# Reading an antibody interface on a Mucorales phosphatase

The surface covered by this antibody Fv, on a phosphatase from Mucorales, was made of loops and neighbouring helices, with hydrophobic side chains lying among charged ones. All structures here were modelled, and each statement about binding is a prediction from those models rather than a measurement.

Target sequence: MPTEDTKLPLESDLYQTLECGADGKPGGILITSFGQQVWPHIWLGGYKALESHSFLKKNNITHILTLGHFKHTYEPDQFVHKIIRITDNPEANIIQYFPETVEFISHAVDKNENILVHCLAGVSRSPTVVTAYLMATQKLRYKEALAKIRQSRPFVNPNPGFIRQLKLFQDMDYTFDPQHSAYLEYKKQHPIDAGHVGHSEYE

Starting heavy and light chains: VH: EVKLVESGGGLVKLGGSLKLSCAASGFTSSDSEDSWVRQTPEKRLELVAAIIDIEPVSYYPDTVKGLFTISRDNAKNTLYLQMSRLKSEDTALYYCTRSDLGELIPRLILYWGQGTSVTVSS VL: DIVLTQSTSSLSASLGDRVTITCRASQDINKFLSWYQQRPDGTVKLLIYYASSLQSGVPSRFSGSGSGTDYSLTITNLEQEDIATYFCQQGLLGNLITFGGGTKLEIK

This is the structural model for those sequences.
Amino acid sequence: MPTEDTKLPLESDLYQTLECGADGKPGGILITSFGQQVWPHIWLGGYKALESHSFLKKNNITHILTLGHFKHTYEPDQFVHKIIRITDNPEANIIQYFPETVEFISHAVDKNENILVHCLAGVSRSPTVVTAYLMATQKLRYKEALAKIRQSRPFVNPNPGFIRQLKLFQDMDYTFDPQHSAYLEYKKQHPIDAGHVGHSEYE
Amino acid sequence: EVKLVESGGGLVKLGGSLKLSCAASGFTSSDSEDSWVRQTPEKRLELVAAIIDIEPVSYYPDTVKGLFTISRDNAKNTLYLQMSRLKSEDTALYYCTRSDLGELIPRLILYWGQGTSVTVSS
Amino acid sequence: DIVLTQSTSSLSASLGDRVTITCRASQDINKFLSWYQQRPDGTVKLLIYYASSLQSGVPSRFSGSGSGTDYSLTITNLEQEDIATYFCQQGLLGNLITFGGGTKLEIK
Repeated sequence: MPTEDTKLPLESDLYQTLECGADGKPGGILITSFGQQVWPHIWLGGYKALESHSFLKKNNITHILTLGHFKHTYEPDQFVHKIIRITDNPEANIIQYFPETVEFISHAVDKNENILVHCLAGVSRSPTVVTAYLMATQKLRYKEALAKIRQSRPFVNPNPGFIRQLKLFQDMDYTFDPQHSAYLEYKKQHPIDAGHVGHSEYE
Repeated sequence: EVKLVESGGGLVKLGGSLKLSCAASGFTSSDSEDSWVRQTPEKRLELVAAIIDIEPVSYYPDTVKGLFTISRDNAKNTLYLQMSRLKSEDTALYYCTRSDLGELIPRLILYWGQGTSVTVSS
Repeated sequence: DIVLTQSTSSLSASLGDRVTITCRASQDINKFLSWYQQRPDGTVKLLIYYASSLQSGVPSRFSGSGSGTDYSLTITNLEQEDIATYFCQQGLLGNLITFGGGTKLEIK
């Protein structure tokens, strides 16, 4: 009888490896943790990283930035926790949050404190926000910033709308002004704010 | 042993309604993306509804938006599909499916039920 | 929507053969592609995920490859139990999941 464990060979609080190597074996890029450090003081992960007390403790996480609205699954007040309620949808307006997410990440990093930036899968929403942070603080083009993140978490892939908004952020010189002509022109060409689901708060 | 068991299919008149159920058992976590995937008589597979319970959002293709509703009862570990104003093109085998909300591979269907048949007749 | 095209709808082969089933995406899906086996009794199981990673419990004679828009599933040393229909599926975030049309494999 096959075992109940049908996943690749990571331990019980770990997750599947992503890619076969050149030799065709599973786990060519081995992910051994629920999240990866992608920049000094910045960890990127999904919902599983948030839920893993051992991961958070091991990496001395004190700040959490959540992209999404998830059911509460851990002790309140253990962390400085900011929540941005946004879906992983190309029409979701994420650029409007970049000033506050850059500020929140900077607050942790500037104090040499560790922050987890996460969403559901750690593939789209949270990588977008970390990319915007790197762009603003390092004056990088969006592709350069994504490439740095991918050195540690290679499967990150912001949705096409978020990519367009990262380009827009770059074109707006790493700021967000809702009256900026580039932003207004973007809104003419692309649905944004459809569904109107975004909201930020501390928890 | 993990298991998904669909029920509630059958013959239904054009314009009628039907509610499908999917009982989940053997899972150690309820953190999943659950969905209904149908196979048409032409053997094509189509997503008709998905729900991510922990971030409660639901997704539908335009063909069934406003007609089908997915929901989940966590106390019963049961997924539902409410179908309304059924058309002949809704005739299909309906699978209950479950993805791992893992960090690595979004939208990966790890588990499929056996399917429940829906026939819409005039 | 992202359209997946399996250009071969039916394929016949002999026991022991090597067969390759293809799947083309209407846009770059960044290896977020999986392969499923649907047996004649209707049961469906995952074979390959992330284009080339073998699911636990699946025989090593199954393999996947591809990137961008072009993907394939290869079965070597074909066995009787491999009679099935094979579907590709994309899971690129920001899109609804979609499936290929299926390739039915028969043994001569």

Numbering runs sequentially along each chain. At the start, heavy-chain I52, I54 and L101 gathered around target L120, while heavy-chain D53 and E55 formed salt bridges with target K71 and R125. Heavy-chain P106 and light-chain F32 and L93 met target V123. This sequence served as the first working design.

## Mutant 1

Once heavy-chain E55Y and light-chain N30Y and Y50W were in the sequence, predicted affinity was far lower. Heavy-chain E55 had paired with target R125 and rested against F70, light-chain N30 had hydrogen-bonded to target N157, and light-chain Y50 had grazed target F155. The mutant could not be placed reliably, so its contacts were unknown. Lost charge and added bulk were both plausible causes.

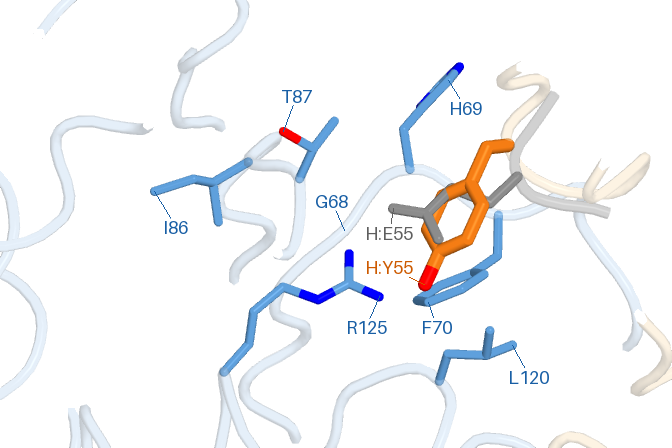
Heavy-chain E55Y is laid onto the earlier pose near target F70 and R125, with the old side chain gray, the new one orange and target residues blue. In every panel, a dashed line is a polar contact in that particular model; the text counts only contacts that most of the models share.

## Mutant 2

For heavy-chain L110D with light-chain Y49I and L54F, predicted affinity stayed level with the working design's. Heavy-chain position 110 lay off the interface throughout, and the light-chain replacements gave up only faint contacts with target L18 and C20. The binder shifted, bringing heavy-chain I105 against target Y15. These peripheral changes apparently mattered little and were not kept.

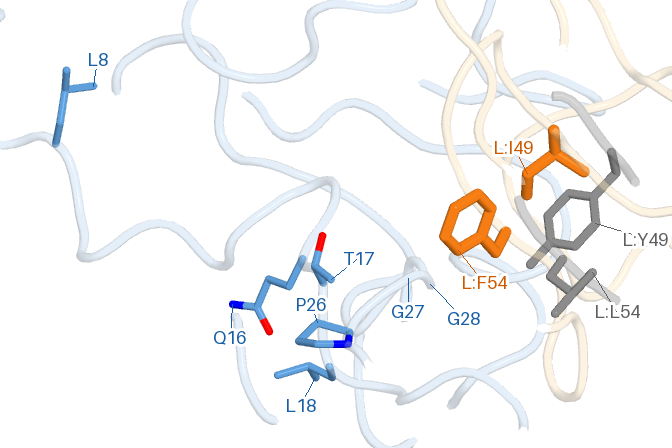
Light-chain L54F and Y49I are shown with target Q16, T17 and L18.

## Mutant 3

With heavy-chain L101V, E103D and Y111E, binding was expected to be on par with the working design's. Valine still covered target L120, suggesting that a smaller hydrophobic group sufficed. Heavy-chain D103, like the glutamate before it, only skimmed the surface around target K48, and heavy-chain position 111 remained out of contact. The working design stood.

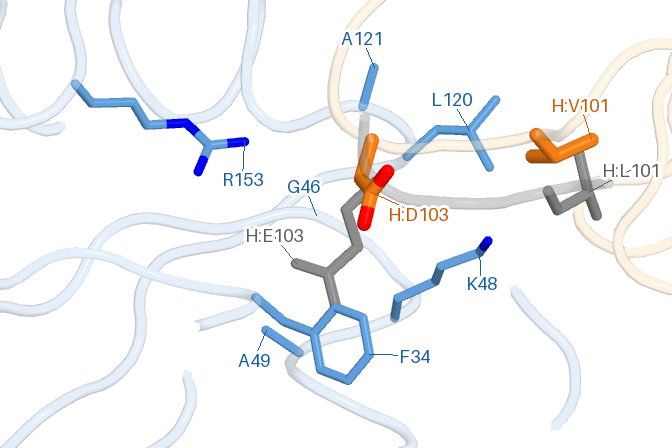
Heavy-chain E103D and L101V are shown with target F34, K48 and L120.

## Mutant 4

Heavy-chain I52S and light-chain N30T made predicted affinity much lower, and no dependable pose emerged. Serine lacked the hydrophobic bulk that isoleucine had set against target L120, and threonine might not have reproduced asparagine's hydrogen bond to target N157. Either loss could have been responsible.

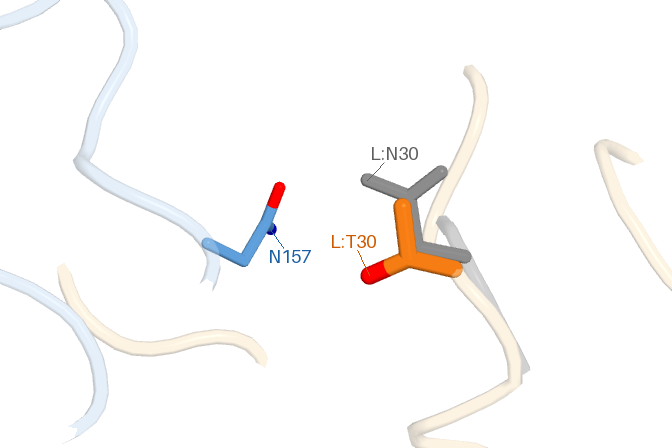
Light-chain N30T is laid onto the earlier pose beside target N157.

## Mutant 5

For heavy-chain L101F and G102D with light-chain L92P, computed affinity held level. Phenylalanine kept the contact with target L120, and the new aspartate formed a salt bridge with target K48. Proline traded a slight contact with target N157 for one with V123. Meanwhile, light-chain N30 moved its hydrogen bond from target N157 to the P154 backbone, and light-chain L93 left target V123. Gains and losses may have cancelled, and nothing was carried forward.

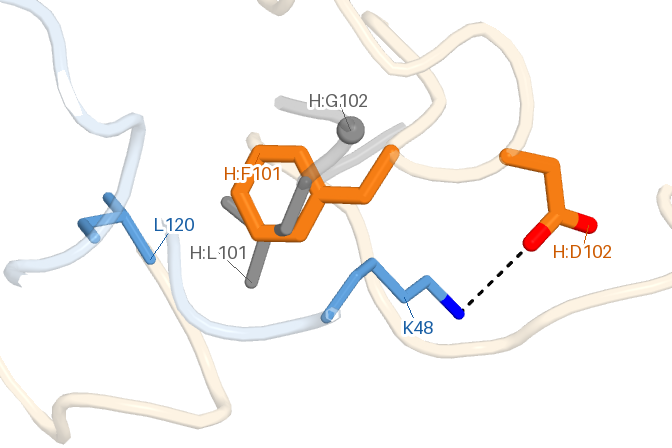
Heavy-chain L101F and G102D are shown with target K48 and L120.

## Mutant 6

With heavy-chain S58T and I105P and light-chain N95Y, binding was expected to be stronger, and this mutant became the working design. None of the old residues had touched the target steadily. Now proline lay against target I29 and tyrosine against target P160, while threonine stayed clear. The shifted pose also paired heavy-chain D100 with target K48. The added nonpolar contact probably helped, though no replacement was tested alone.

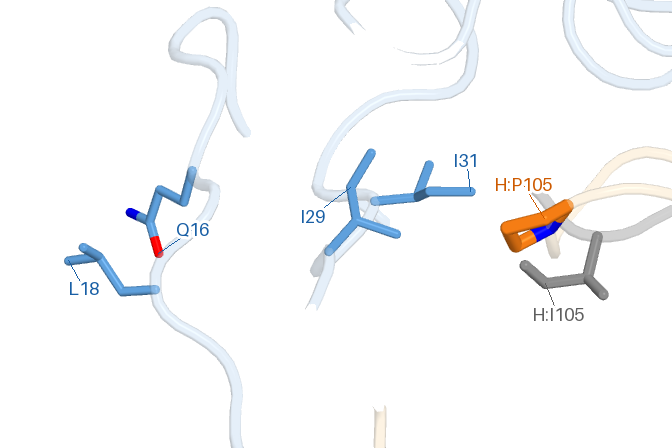
Heavy-chain I105P is shown with target L18, I29 and I31.

## Mutant 7

Once heavy-chain D31S and E55D and light-chain Y50I were introduced, predicted affinity was far lower. Serine relieved a like-charge encounter with target E51, and isoleucine exchanged target F155 for Y15 while keeping I29. The shorter acid, heavy-chain D55, retained target F70 and R125 and added a hydrogen bond to the H69 backbone.

The binder moved, however. Heavy-chain D53 and I54 lost their bonds to target K71, and heavy-chain D100 lost target K48. Preserving a local salt bridge seemed insufficient when neighbouring ones broke.

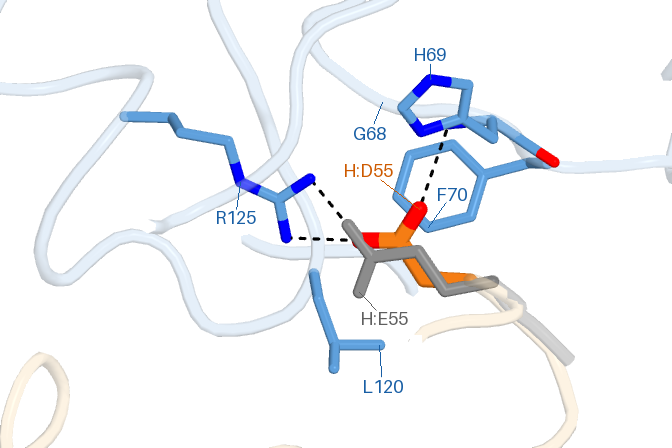
Heavy-chain E55D is shown near target H69, F70 and R125, with the old binder laid onto the new pose.

## Mutant 8

For heavy-chain E55T with light-chain Y95T, predicted affinity fell steeply, and the model found no trustworthy placement. The first threonine could not offer glutamate's charge to target R125, and the second lacked the ring that had covered target P160. Their separate effects remained unknown.

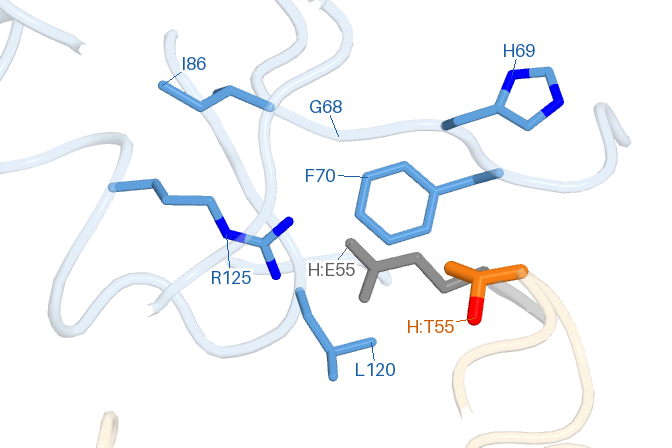
Heavy-chain E55T is laid onto the earlier pose near target F70 and R125.

## Mutant 9

With heavy-chain I54Y and P105Y and light-chain Y49M, binding was expected to be much weaker, and the pose was uncertain. Heavy-chain I54 had nestled against target Y47 and L120, its backbone bonded to that of K71. Heavy-chain P105 had met target I29, which light-chain Y49 only brushed. The larger tyrosines may have crowded sites suited to compact residues.

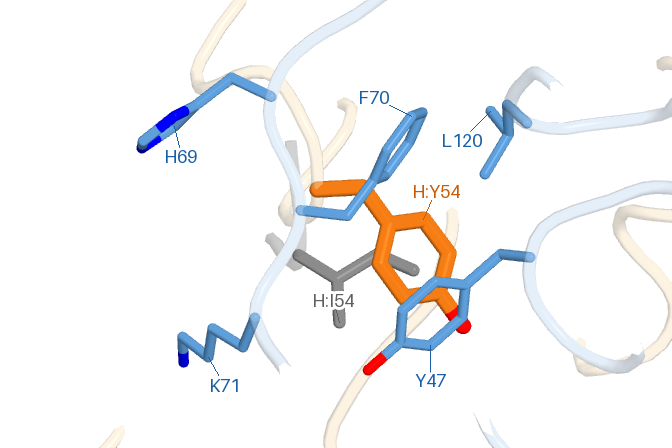
Heavy-chain I54Y is shown with target Y47, K71 and L120.

## Mutant 10

Heavy-chain E103L with light-chain S53N and L93Y gave higher predicted affinity and became the working design. Heavy-chain position 103 left target K48 for L14 and F34, natural partners for leucine. Asparagine kept serine's hydrogen bond to the target I29 backbone and added contact with G28. Tyrosine retained target V123 and S124 and reached D88.

In the adjusted pose, heavy-chain D31 paired with target K48 and light-chain F32 gained target F155, although light-chain N30 no longer lay against target N157. The credit belonged to the set as a whole.

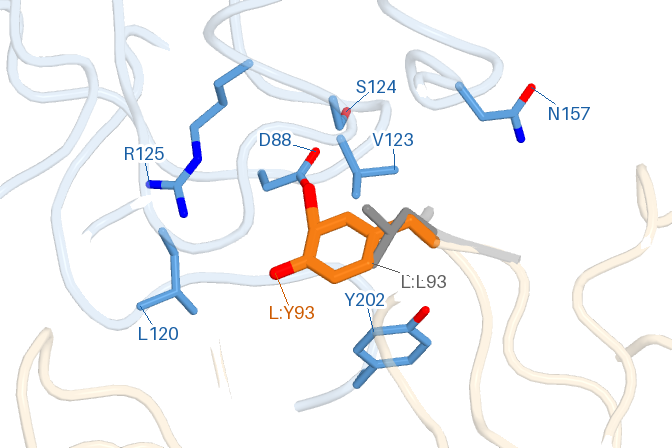
Light-chain L93Y is shown with target D88, V123 and S124.

## Mutant 11

For heavy-chain L104I and I109M, predicted affinity rose, and both were carried forward. Heavy-chain position 104 only grazed target I31 before and after, and position 109 had no steady partner. The pose shifted, with light-chain Y50 leaving target I29 and light-chain Y93 now lying against target N159. The contacts did not explain the gain.

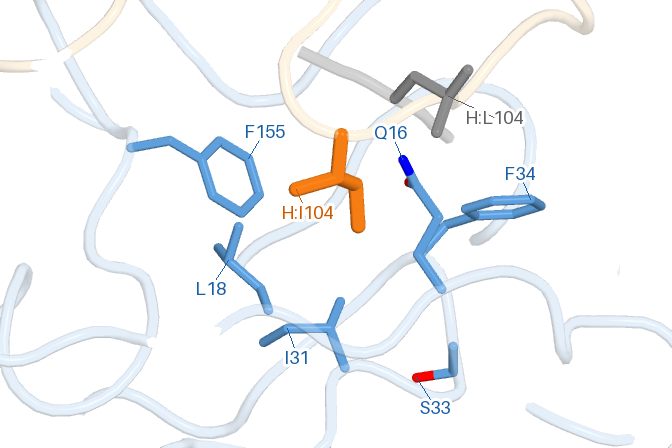
Heavy-chain L104I is shown with target I31, F34 and F155.

## Mutant 12

With heavy-chain I52L and L101D and light-chain Y93S, binding was expected to be far weaker. Heavy-chain L52 still reached target L120, but heavy-chain D101 and I54 both lost it, the aspartate merely brushing target K48. Serine made only glancing contacts where tyrosine had rested on target N159. Because valine and phenylalanine had been tolerated at heavy-chain position 101, a charge beside the hydrophobic cluster was a likely contributor.

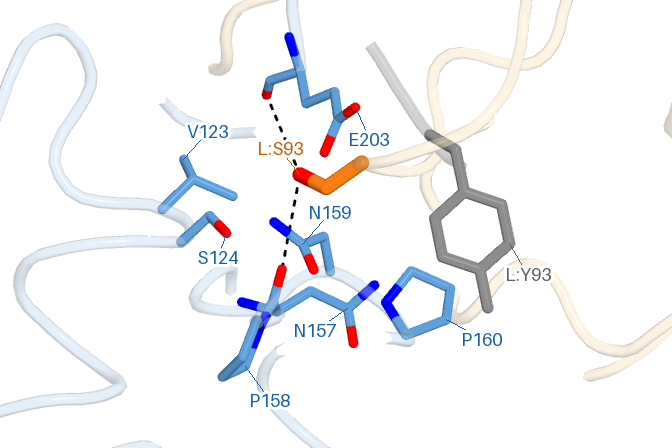
Light-chain Y93S is shown with target V123, N157 and N159.

## Mutant 13

Once heavy-chain D31Y and I54Y and light-chain Y49L were in place, predicted affinity was much lower. Heavy-chain Y31 gave up the salt bridge with target K48 and settled against Y47, F70 and L120. Heavy-chain Y54 hydrogen-bonded to target R125 and the H69 backbone instead of K71. Light-chain position 49 stayed out of contact.

Heavy-chain I52, D53 and E55 lost target L120, K71 and F70, respectively. The new contacts apparently failed to repay the disruption of CDR-H2.

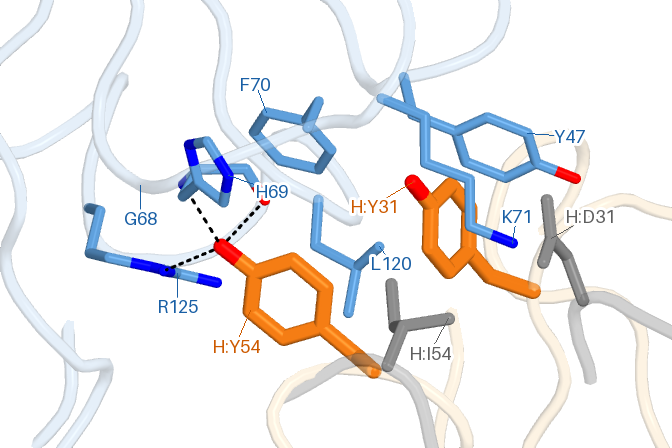
Heavy-chain I54Y and D31Y are shown near target Y47, F70, K71 and L120, with the old binder laid onto the new pose.

## Mutant 14

For heavy-chain P56I and L101D with light-chain Y49L, computed affinity dropped sharply. Isoleucine lay against target K71, whereas proline had grazed Y202, and light-chain position 49 again had no partner. Heavy-chain D101 only skimmed target L120, heavy-chain I54 lost that residue while gaining target H72, and heavy-chain D31 lost target K48. The echo of mutant 12 strengthened the case against aspartate at heavy-chain position 101 without isolating it.

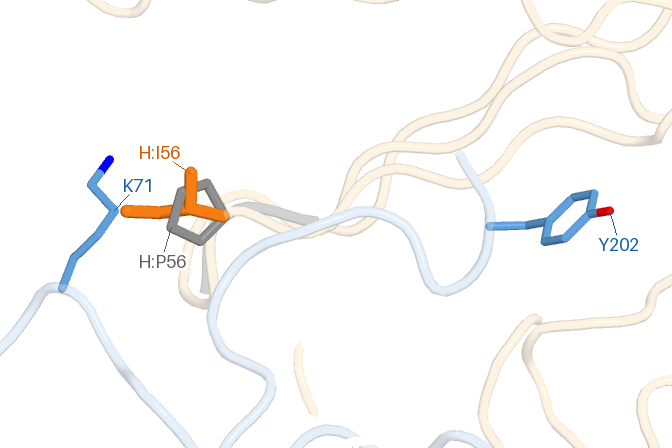
Heavy-chain P56I is shown with target K71 and Y202.

## Mutant 15

With heavy-chain T58K and light-chain N30D and Y93L, binding was expected to be weaker. Lysine only brushed the region around target E201, as threonine had, and formed no salt bridge. Aspartate gained a hydrogen bond to target N157, while leucine met target V123 in place of N159. Losing the tyrosine may have outweighed the new bond, consistent with mutants 10 and 12.

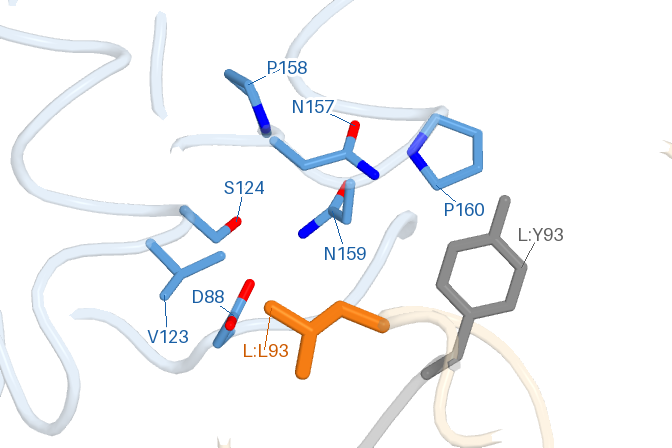
Light-chain Y93L is shown with target V123, N157 and N159.

## Mutant 16

Heavy-chain G102S and P106A left predicted affinity essentially unchanged, and neither was kept. Serine, like glycine, made only light contact near target K48. Alanine lost proline's contacts with target A121 and V123, but light-chain Y93 moved against target A121, perhaps compensating.

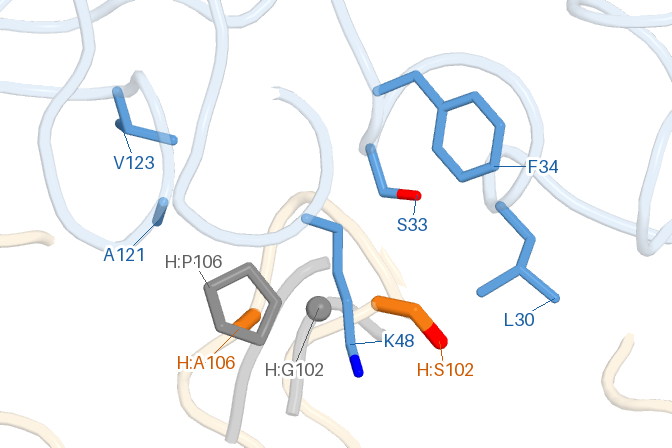
Heavy-chain G102S and P106A are shown with target K48, A121 and V123.

## What the target favored

The best design overall was mutant 11, predicted to bind far more strongly than the start, with a confidently modelled interface. It carried heavy-chain S58T, E103L, L104I, I105P and I109M, and light-chain S53N, L93Y and N95Y.

Final heavy and light chains: VH: EVKLVESGGGLVKLGGSLKLSCAASGFTSSDSEDSWVRQTPEKRLELVAAIIDIEPVTYYPDTVKGLFTISRDNAKNTLYLQMSRLKSEDTALYYCTRSDLGLIPPRLMLYWGQGTSVTVSS VL: DIVLTQSTSSLSASLGDRVTITCRASQDINKFLSWYQQRPDGTVKLLIYYASNLQSGVPSRFSGSGSGTDYSLTITNLEQEDIATYFCQQGLYGYLITFGGGTKLEIK

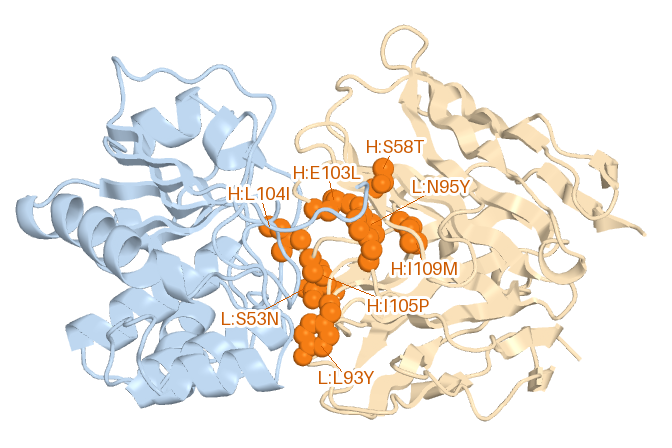
The final complex is shown with the target pale blue, the binder pale orange and side chains differing from the start as orange spheres.

The predictions favored a hydrophobic cluster around target L120, with isoleucines at heavy-chain positions 52 and 54 and a nonpolar residue at 101, where size was flexible. Beside it, heavy-chain D31, D53 and E55 supplied acids for target K48, K71 and R125, and the backbone of heavy-chain I54 bonded to target K71. On the light chain, they favored aromatic rings: F32 against target F155 and N157, Y50 against target F155, and Y93 against target N159. Heavy-chain P106 covered target A121 and V123 but appeared replaceable.

The changes to avoid were aspartate at heavy-chain position 101, tyrosine at heavy-chain position 54, and departures from heavy-chain I52 or E55, even conservative ones. Each appeared only in mutants with much weaker predicted binding, though always alongside other replacements. The predicted gains came from leaving that core intact and adjusting the residues around it.